# Tuning a minibinder against a Thalassobaculum PAS domain protein

The target is a PAS domain-containing protein from Thalassobaculum, possibly just one domain of it: MTDLGLNPTLQTFADHWAALPKTGLVPHRRDFHPERLGRALAHMVVHELISPTDIRLRIVGTVIGRAYDEEITGRNYLDMVPADRRKAAARPFFAACATPCGMYTRMRSVAWRGLTMERVSLGFPVRDDTGVRWFYSCSTTEPSQEPDFDFGNDGVATVTEVLDRRFLDIGAGIPD

The starting design is a helical minibinder of 63 residues: PTWEERARAVLKEYPEHKTQKVIGLVERNLAKHGEKLAKALKEMTDKQFAATIYNLMEYVESL

The two are predicted to dock like this:
């Protein structure tokens, strides 16, 4: 796996996923052991890829969930993305699961009343009995930019800007 | 209650040194943005305020 300079939380998550039993390149979700993740568990999000228009947030770690002013567990992730960017937001999840490969994303988030912060997300595909249709991720805030407020935003829901995206080869290459 | 009192209530289970860093972030942004931010903080619901404070704590914990 390419050296990404992962912080300890992301490294713990990556190491756990990498160590899971696999009959191919991707572990089964029943073999995932959240009790071994320590602090990384609170930073996790489990996505179920139902369709190109429905990516369901099935498990939201407490650190992630409390950063929103409403409950997000069970919601469609794409409802949190501006309508004109939803296809572009969904495409990488499906590409990662289909290849399969990992995904590392650095992004800038704008939250309620314009609070801006930089975050990274690291995720990997997971399968069930029907296929590779789960994406398990771990996300952290990055210290590269001090939080600020941008009052040009009028209280619209969080807008995420992708600053960098890298697919991670886990044995089947990466998408074009 | 003042914004600081509200923030300390949100962060009651955190160590004081981390709470003080979050308070400092808010103070620096109040100095930068003035009444625009002061009004925004006052208008936030308790959930919006808590989410804002938790986002700042996430930054503090990333240092």
């Amino acid at each position: 796996m390419t050296d990404l300079g992962l912080n300890p939380t992301l490294q713990t998550f990556a190491d756990h996923w990498a160590a899971l039993p696999k009959t191919g390149l991707v572990p089964h979700r029943r073999d995932f052991h959240p009790e071994r993740l320590g602090r990384a568990l609170a930073h996790m999000v489990v996505h179920e890829l139902i369709s190109p228009t429905d990516i369901r947030l099935r498990i939201v770690g407490t650190v992630i969930g409390r950063a929103y002013d409403e409950e997000i567990t069970g919601r469609n992730y794409l409802d949190m993305v501006p309508a004109d960017r939803r296809k572009a937001a969904a495409r990488p999840f499906f590409a990662a699961c289909a290849t399969p490969c990992g995904m590392y994303t650095r992004m800038r988030s704008v939250a309620w009343r314009g609070l801006t912060m930089e975050r990274v997300s690291l995720g990997f595909p997971v399968r069930d009995d029907t296929g590779v249709r789960w994406f398990y991720s771990c996300s952290t805030t990055e210290p590269s930019q001090e939080p600020d407020f941008d009052f040009g935003n009028d209280g619209v829901a969080t807008v995420t800007e992708v600053l960098d995206r890298r697919f991670l080869d886990i044995g089947a290459g990466i998408p074009d | 209650p003042t914004w600081e009192e509200r923030a300390r209530a949100v962060l009651k289970e955190y160590p004081e040194h981390k709470t003080q860093k979050v308070i400092g972030l808010v103070e620096r942004n109040l100095a930068k943005h003035g009444e625009k931010l002061a009004k925004a903080l006052k208008e936030m619901t308790d959930k919006q305020f808590a989410a804002t404070i938790y986002n700042l704590m996430e930054y503090v914990e990333s240092l």

Binder helices 2 and 3 meet a target loop that runs through Glu146, Pro147, Asp148, Phe149 and Phe151. Binder helix 4 lies across a target helix bearing Val63, Arg66 and Ala67, and strands bearing Leu115, Met117, Arg119 and Thr141. Nothing here comes from experiment: structures and binding effects alike are computed predictions.

Each variant is built on and compared with the working design, meaning the best binder so far.

## Tyr59Arg

Binder Tyr59, on helix 4, rests against target Thr141, Pro143, Glu146 and Pro147. If Tyr59Arg is made, binding is predicted to be poorer, so the tyrosine stays.

Arginine hydrogen bonds to the target backbone at Pro143 and Gln145 but loses Glu146. The new bonds apparently do not make up for a broad ring lying against this proline-containing loop.

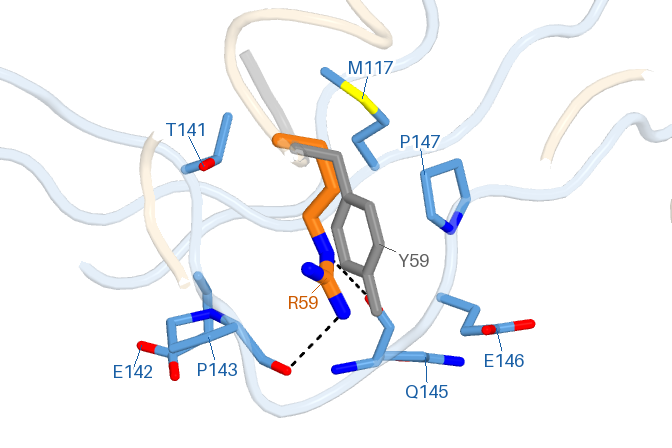
Tyr59Arg beside target Thr141, Pro143, Gln145, Glu146 and Pro147, with the old side chain gray, the new one orange and target residues blue. Here and below, any dashes link polar atoms that lie close in one sampled model; only those that persist from model to model count as bonds in the text.

## Lys36Glu + Leu37Phe

On binder helix 3, Lys36 touches target Phe151, and Leu37 touches target Phe149 and Phe151. The Lys36Glu + Leu37Phe variant shows essentially unchanged predicted binding and is not kept.

Both new side chains keep those partners, while binder His33 loses a hydrogen bond to the backbone of target Phe149. Position 36 may work through its carbon chain, which would explain why a charge reversal is tolerated.

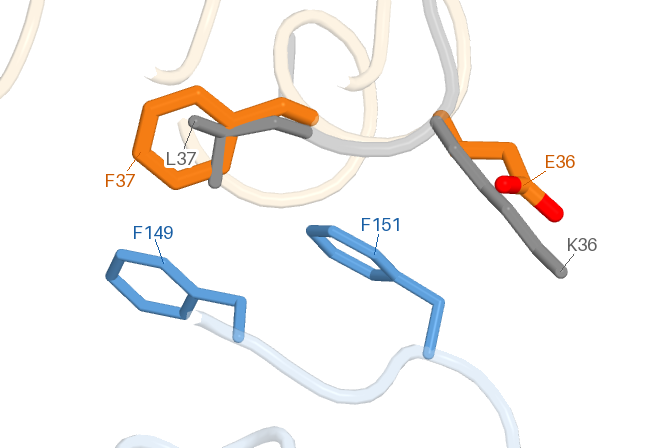
Lys36Glu + Leu37Phe with target Phe149 and Phe151.

## Leu37Phe + Lys47Ala

The same replacement of Leu37, beside the target's phenylalanines, now comes with a shortening of binder Lys47, which touches target Asp69 from helix 4. Under this variant, the modelled interaction is about the same, and the starting design remains in place.

Binder Phe37 still meets both rings, and Ala47 still reaches target Asp69. Neither extra aromatic surface nor the lysine's charge seems to matter much.

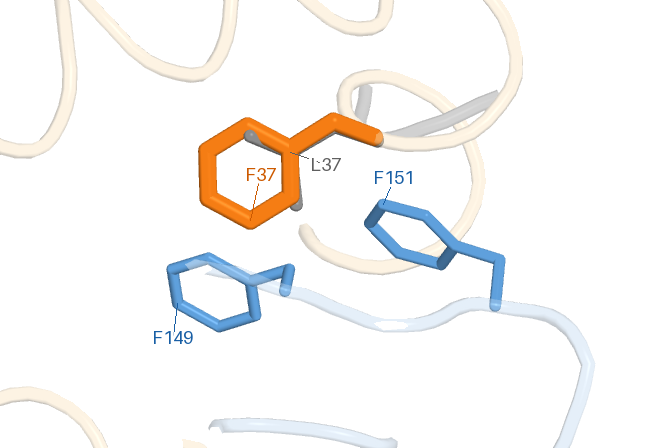
Leu37Phe with target Phe149 and Phe151.

## His17Glu + Ala51Gly

Binder His17, on helix 2, has no persistent target contact, whereas Ala51, on helix 4, sits against target Ala67 and Tyr68. If His17Glu + Ala51Gly is made, binding is expected to be better. This becomes the working design.

Glu17 also stays clear of the target, Gly51 only grazes target Arg66 and Ala67, and binder Asn55 loses its hydrogen bond to the backbone of target Ala67. These contacts don't explain the gain, and neither mutation can be credited alone.

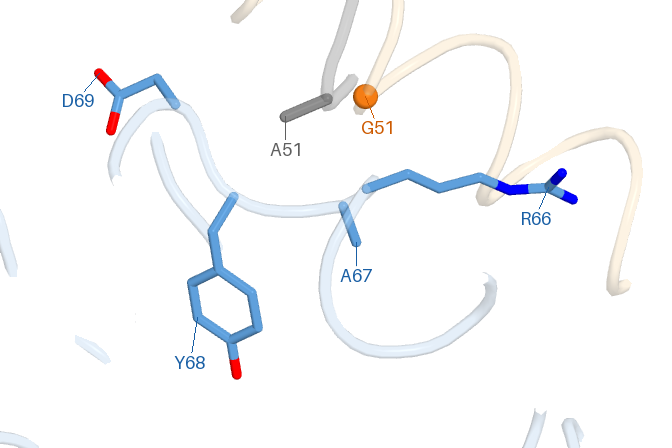
Ala51Gly with target Arg66, Ala67, Tyr68 and Asp69.

## Lys36Glu + Tyr59Met

Binder Lys36 lies against target Phe151, and binder Tyr59 against the target segment from Thr141 to Pro147. The Lys36Glu + Tyr59Met variant shows far poorer predicted binding and is dropped.

The binder can no longer be placed reliably, so new contacts cannot be read. Since Lys36Glu is tolerated in an earlier pairing, suspicion falls on trading the flat tyrosine ring for a flexible methionine.

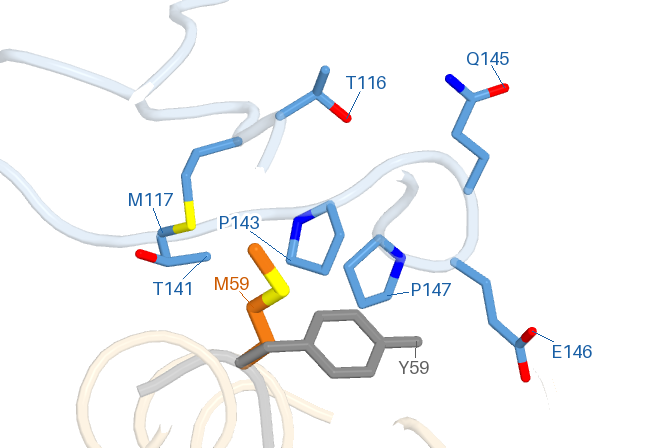
Tyr59Met with target Thr141, Pro143, Glu146 and Pro147.

## Arg28Trp + Glu58Pro

Binder Arg28, on helix 2, forms a salt bridge with target Glu146. Binder Glu58, on helix 4, pairs with target Arg66 and touches target Val63. Under Arg28Trp + Glu58Pro, the interaction is predicted to be strongly disfavoured, and neither mutation is kept.

No trustworthy arrangement of the complex emerges. Both mutations remove a paired charge, and proline, lacking a backbone NH, may also disrupt helix 4. Their effects cannot be separated.

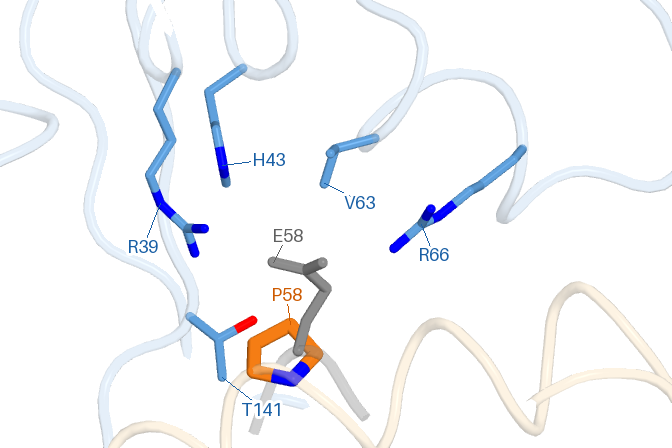
Glu58Pro, laid onto the earlier design's pose, with target Arg39, His43, Val63, Arg66 and Thr141.

## Lys32Trp

Binder Lys32, on helix 2, makes a salt bridge with target Asp148. If Lys32Trp is made, computed binding is much poorer, so lysine stays.

The binding mode becomes too uncertain to describe, but this time a single mutation is responsible. Tryptophan cannot pair with the aspartate's charge, and its bulk may also crowd the loop.

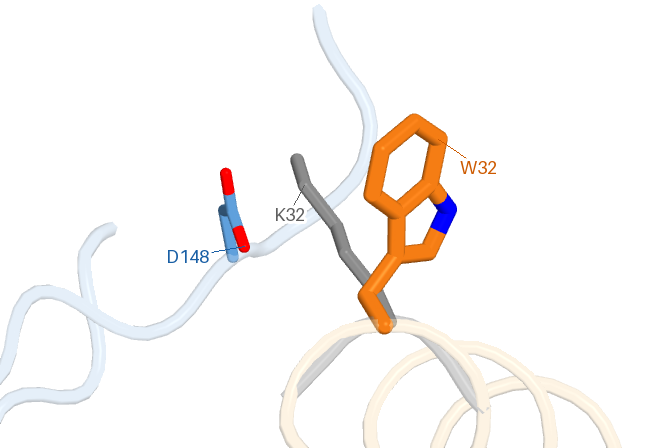
Lys32Trp, laid onto the earlier design's pose, with target Asp148.

## Asn29Glu

Binder Asn29, also on helix 2, hydrogen bonds to the backbone of target Pro147 and touches target Phe149. The Asn29Glu variant shows poorer predicted binding and is set aside.

Glutamate keeps the contact with target Phe149 and bonds to its backbone, but it brings a negative charge close to target Asp148. Repulsion is the likely cost. Binder Leu25, Asn55 and Ser62 also lose some packing.

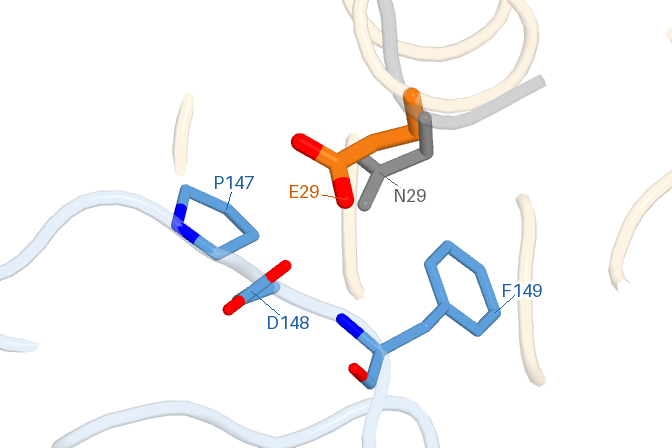
Asn29Glu with target Pro147, Asp148 and Phe149.

## Leu56Phe + Tyr59Leu

Binder Leu56 and Tyr59, a turn apart on helix 4, both touch target Pro147, and the tyrosine also covers target Thr141, Pro143 and Glu146. Under Leu56Phe + Tyr59Leu, the modelled interaction is heavily disfavoured, and the pair is discarded.

The complex is too uncertain to yield contacts. The result fits a need for the ring at position 59, although crowding by the larger Phe56 could contribute.

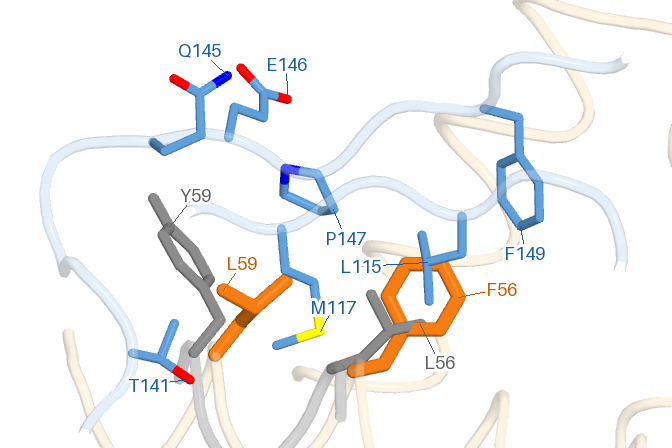
Leu56Phe + Tyr59Leu with target Leu115, Met117, Thr141, Glu146 and Pro147.

## Asn55Glu

Binder Asn55, midway along helix 4, lies against target Leu115 and Met117 and hydrogen bonds to target Arg119. If Asn55Glu is made, binding is expected to be comparable, and the working design stands.

Glutamate retains the packing, reaches target Ala67 and forms a salt bridge with Arg119. The cost of pulling a charge out of water beside nonpolar residues may cancel what the bridge offers.

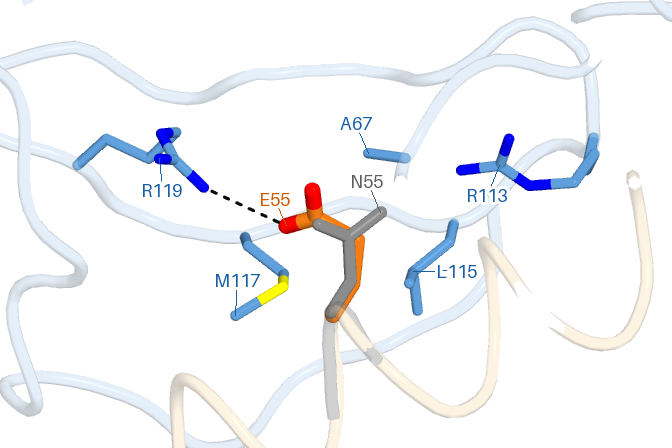
Asn55Glu with target Ala67, Leu115, Met117 and Arg119.

## Lys47Thr + Glu58Asp

Binder Lys47 touches target Asp69, while Glu58, farther along helix 4, meets target Val63 and pairs with target Arg66. The Lys47Thr + Glu58Asp variant shows about the same predicted binding and is not carried forward.

Threonine still meets target Asp69. The shorter aspartate loses Val63 but keeps the salt bridge, suggesting that charge matters more than length at position 58.

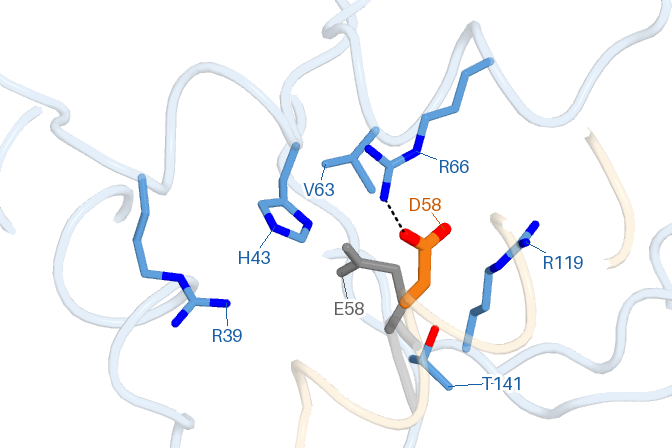
Glu58Asp with target His43, Val63, Arg66, Arg119 and Thr141.

## Glu43Gln

Binder Glu43, at the end of helix 3, forms a salt bridge with target Arg113. Under Glu43Gln, the computed interaction is largely unaffected, so glutamate stays.

Glutamine only brushes the arginine, which now meets binder Ala40, and binder Asn29 loses its bond to the target backbone. Either the bridge is worth little or the new packing offsets its loss.

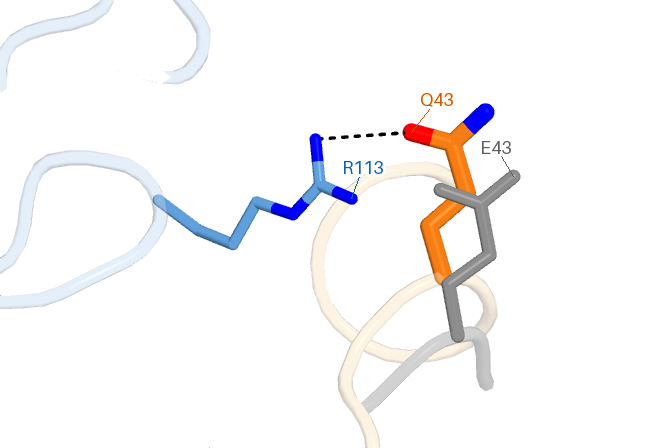
Glu43Gln with target Arg113.

## Asn29Leu

In the working design, binder Asn29 still bonds to the backbone of target Pro147 and lies beside target Phe149. If Asn29Leu is made, binding is predicted to be better, and the mutation joins the working design.

Leucine gives up the hydrogen bond and settles against target Asp148 and Phe149. Binder Leu25 gains contact with target Pro147 and binder Leu63 with target Pro143, while binder Thr52 loses Phe149. A nonpolar side chain probably suits the ring without repelling the aspartate as glutamate would, and leucine also favours a helix more than asparagine does.

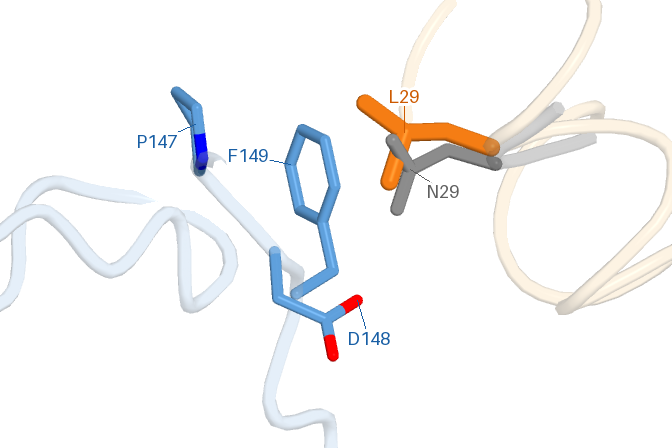
Asn29Leu with target Pro147, Asp148 and Phe149.

## Arg28Lys + Lys32Gln

Binder Arg28 and Lys32 form the salt bridges from helix 2 to target Glu146 and Asp148, respectively. The Arg28Lys + Lys32Gln variant shows poorer modelled binding and is dropped.

Lys28 preserves its bridge, but Gln32 hardly reaches the aspartate, and binder Leu25 and His33 lose packing against the loop. As with Lys32Trp, the missing charge at position 32 is a plausible cause, though Arg28Lys may share the blame.

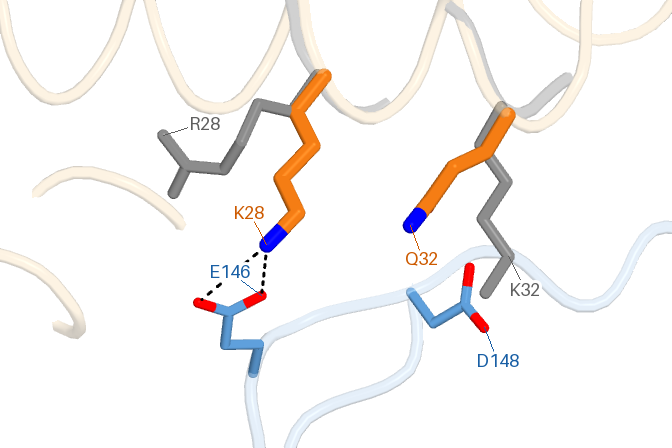
Arg28Lys + Lys32Gln with target Glu146 and Asp148.

## Lys21Glu + Asn55Gln

Binder Lys21, on helix 2, makes no lasting target contact, and binder Asn55 rests on target Leu115 and Met117. Under Lys21Glu + Asn55Gln, the interaction is predicted to be favoured, and both mutations are kept.

Glu21 remains outside the interface, while Gln55 adds target Ala67 to its partners. Binder Glu58 gains contact with target His43. Target Thr141 gains a hydrogen bond with binder Ser62, but loses one with Glu58 and its contact with Tyr59. Glutamine may offer glutamate's reach without the cost of burying a charge, although its effect cannot be separated from that of Lys21Glu.

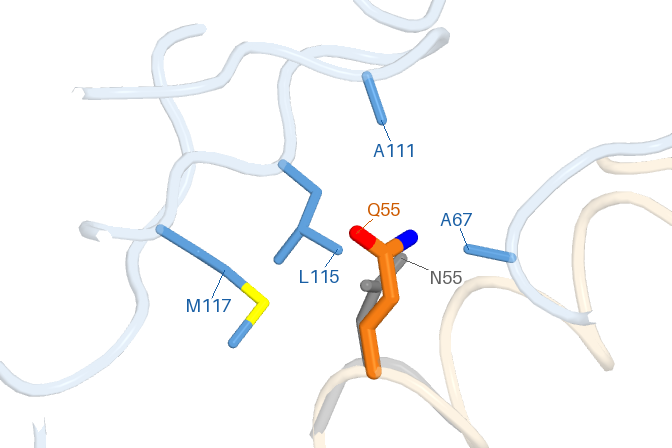
Asn55Gln with target Ala67, Ala111, Leu115 and Met117.

## Lys36Thr + Gln55Trp

Binder Lys36 touches target Phe151, and binder Gln55 spans target Ala67, Leu115 and Met117. If Lys36Thr + Gln55Trp is made, binding is expected to be poorer, so the working design is unchanged.

Threonine keeps its partner, and tryptophan adds target Ser109, Val110 and Ala111. However, binder Ser62 loses its bond to target Thr141, and binder Glu58 leaves target His43 and switches from the backbone of Thr141 to its side chain. The large ring may shift helix 4, though a cost from Lys36Thr cannot be excluded.

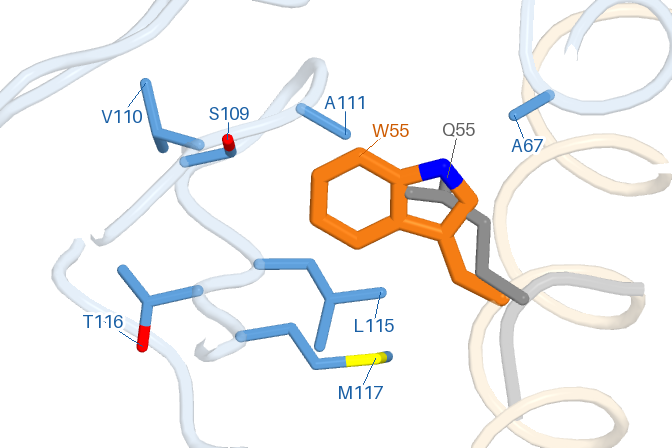
Gln55Trp with target Ala67, Ser109, Val110, Ala111, Leu115 and Met117.

## The resulting design

The best design carries His17Glu + Lys21Glu + Asn29Leu + Ala51Gly + Asn55Gln. It is predicted to bind far better than the start, with a confidently modelled interface.

Its sequence is: PTWEERARAVLKEYPEEKTQEVIGLVERLLAKHGEKLAKALKEMTDKQFAGTIYQLMEYVESL

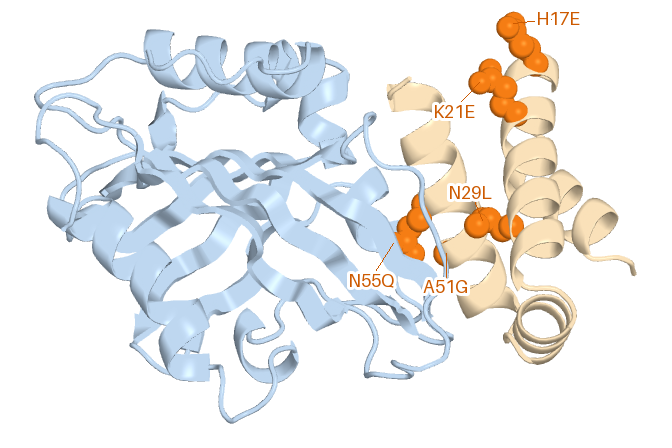
The whole final complex, with the target pale blue, the binder pale orange and side chains that differ from the start as orange spheres.

## What this target wants from a binder

Against the target's acidic and aromatic loop, the predictions favour positive charges at binder positions 28 and 32, paired with target Glu146 and Asp148, and a nonpolar leucine at 29. Binder His33 and Leu37 cover target Phe149 and Phe151.

On helix 4, they favour Tyr59 against target Pro143 and Pro147, since every variant replacing it fares worse. An acidic residue suits position 58, near target Arg66 and Arg119, and a medium-sized neutral side chain appears to suit 55. Gln55 and Gly51 are each supported only alongside a glutamate away from the interface. Positions 36, 37, 43 and 47 tolerate some substitution, with no predicted gain.

The predictions argue against removing the charge at 32 or placing an acid at 29. Less certainly, because they come from paired mutations, they also discourage proline at 58 and bulky rings at 28, 55 or 56.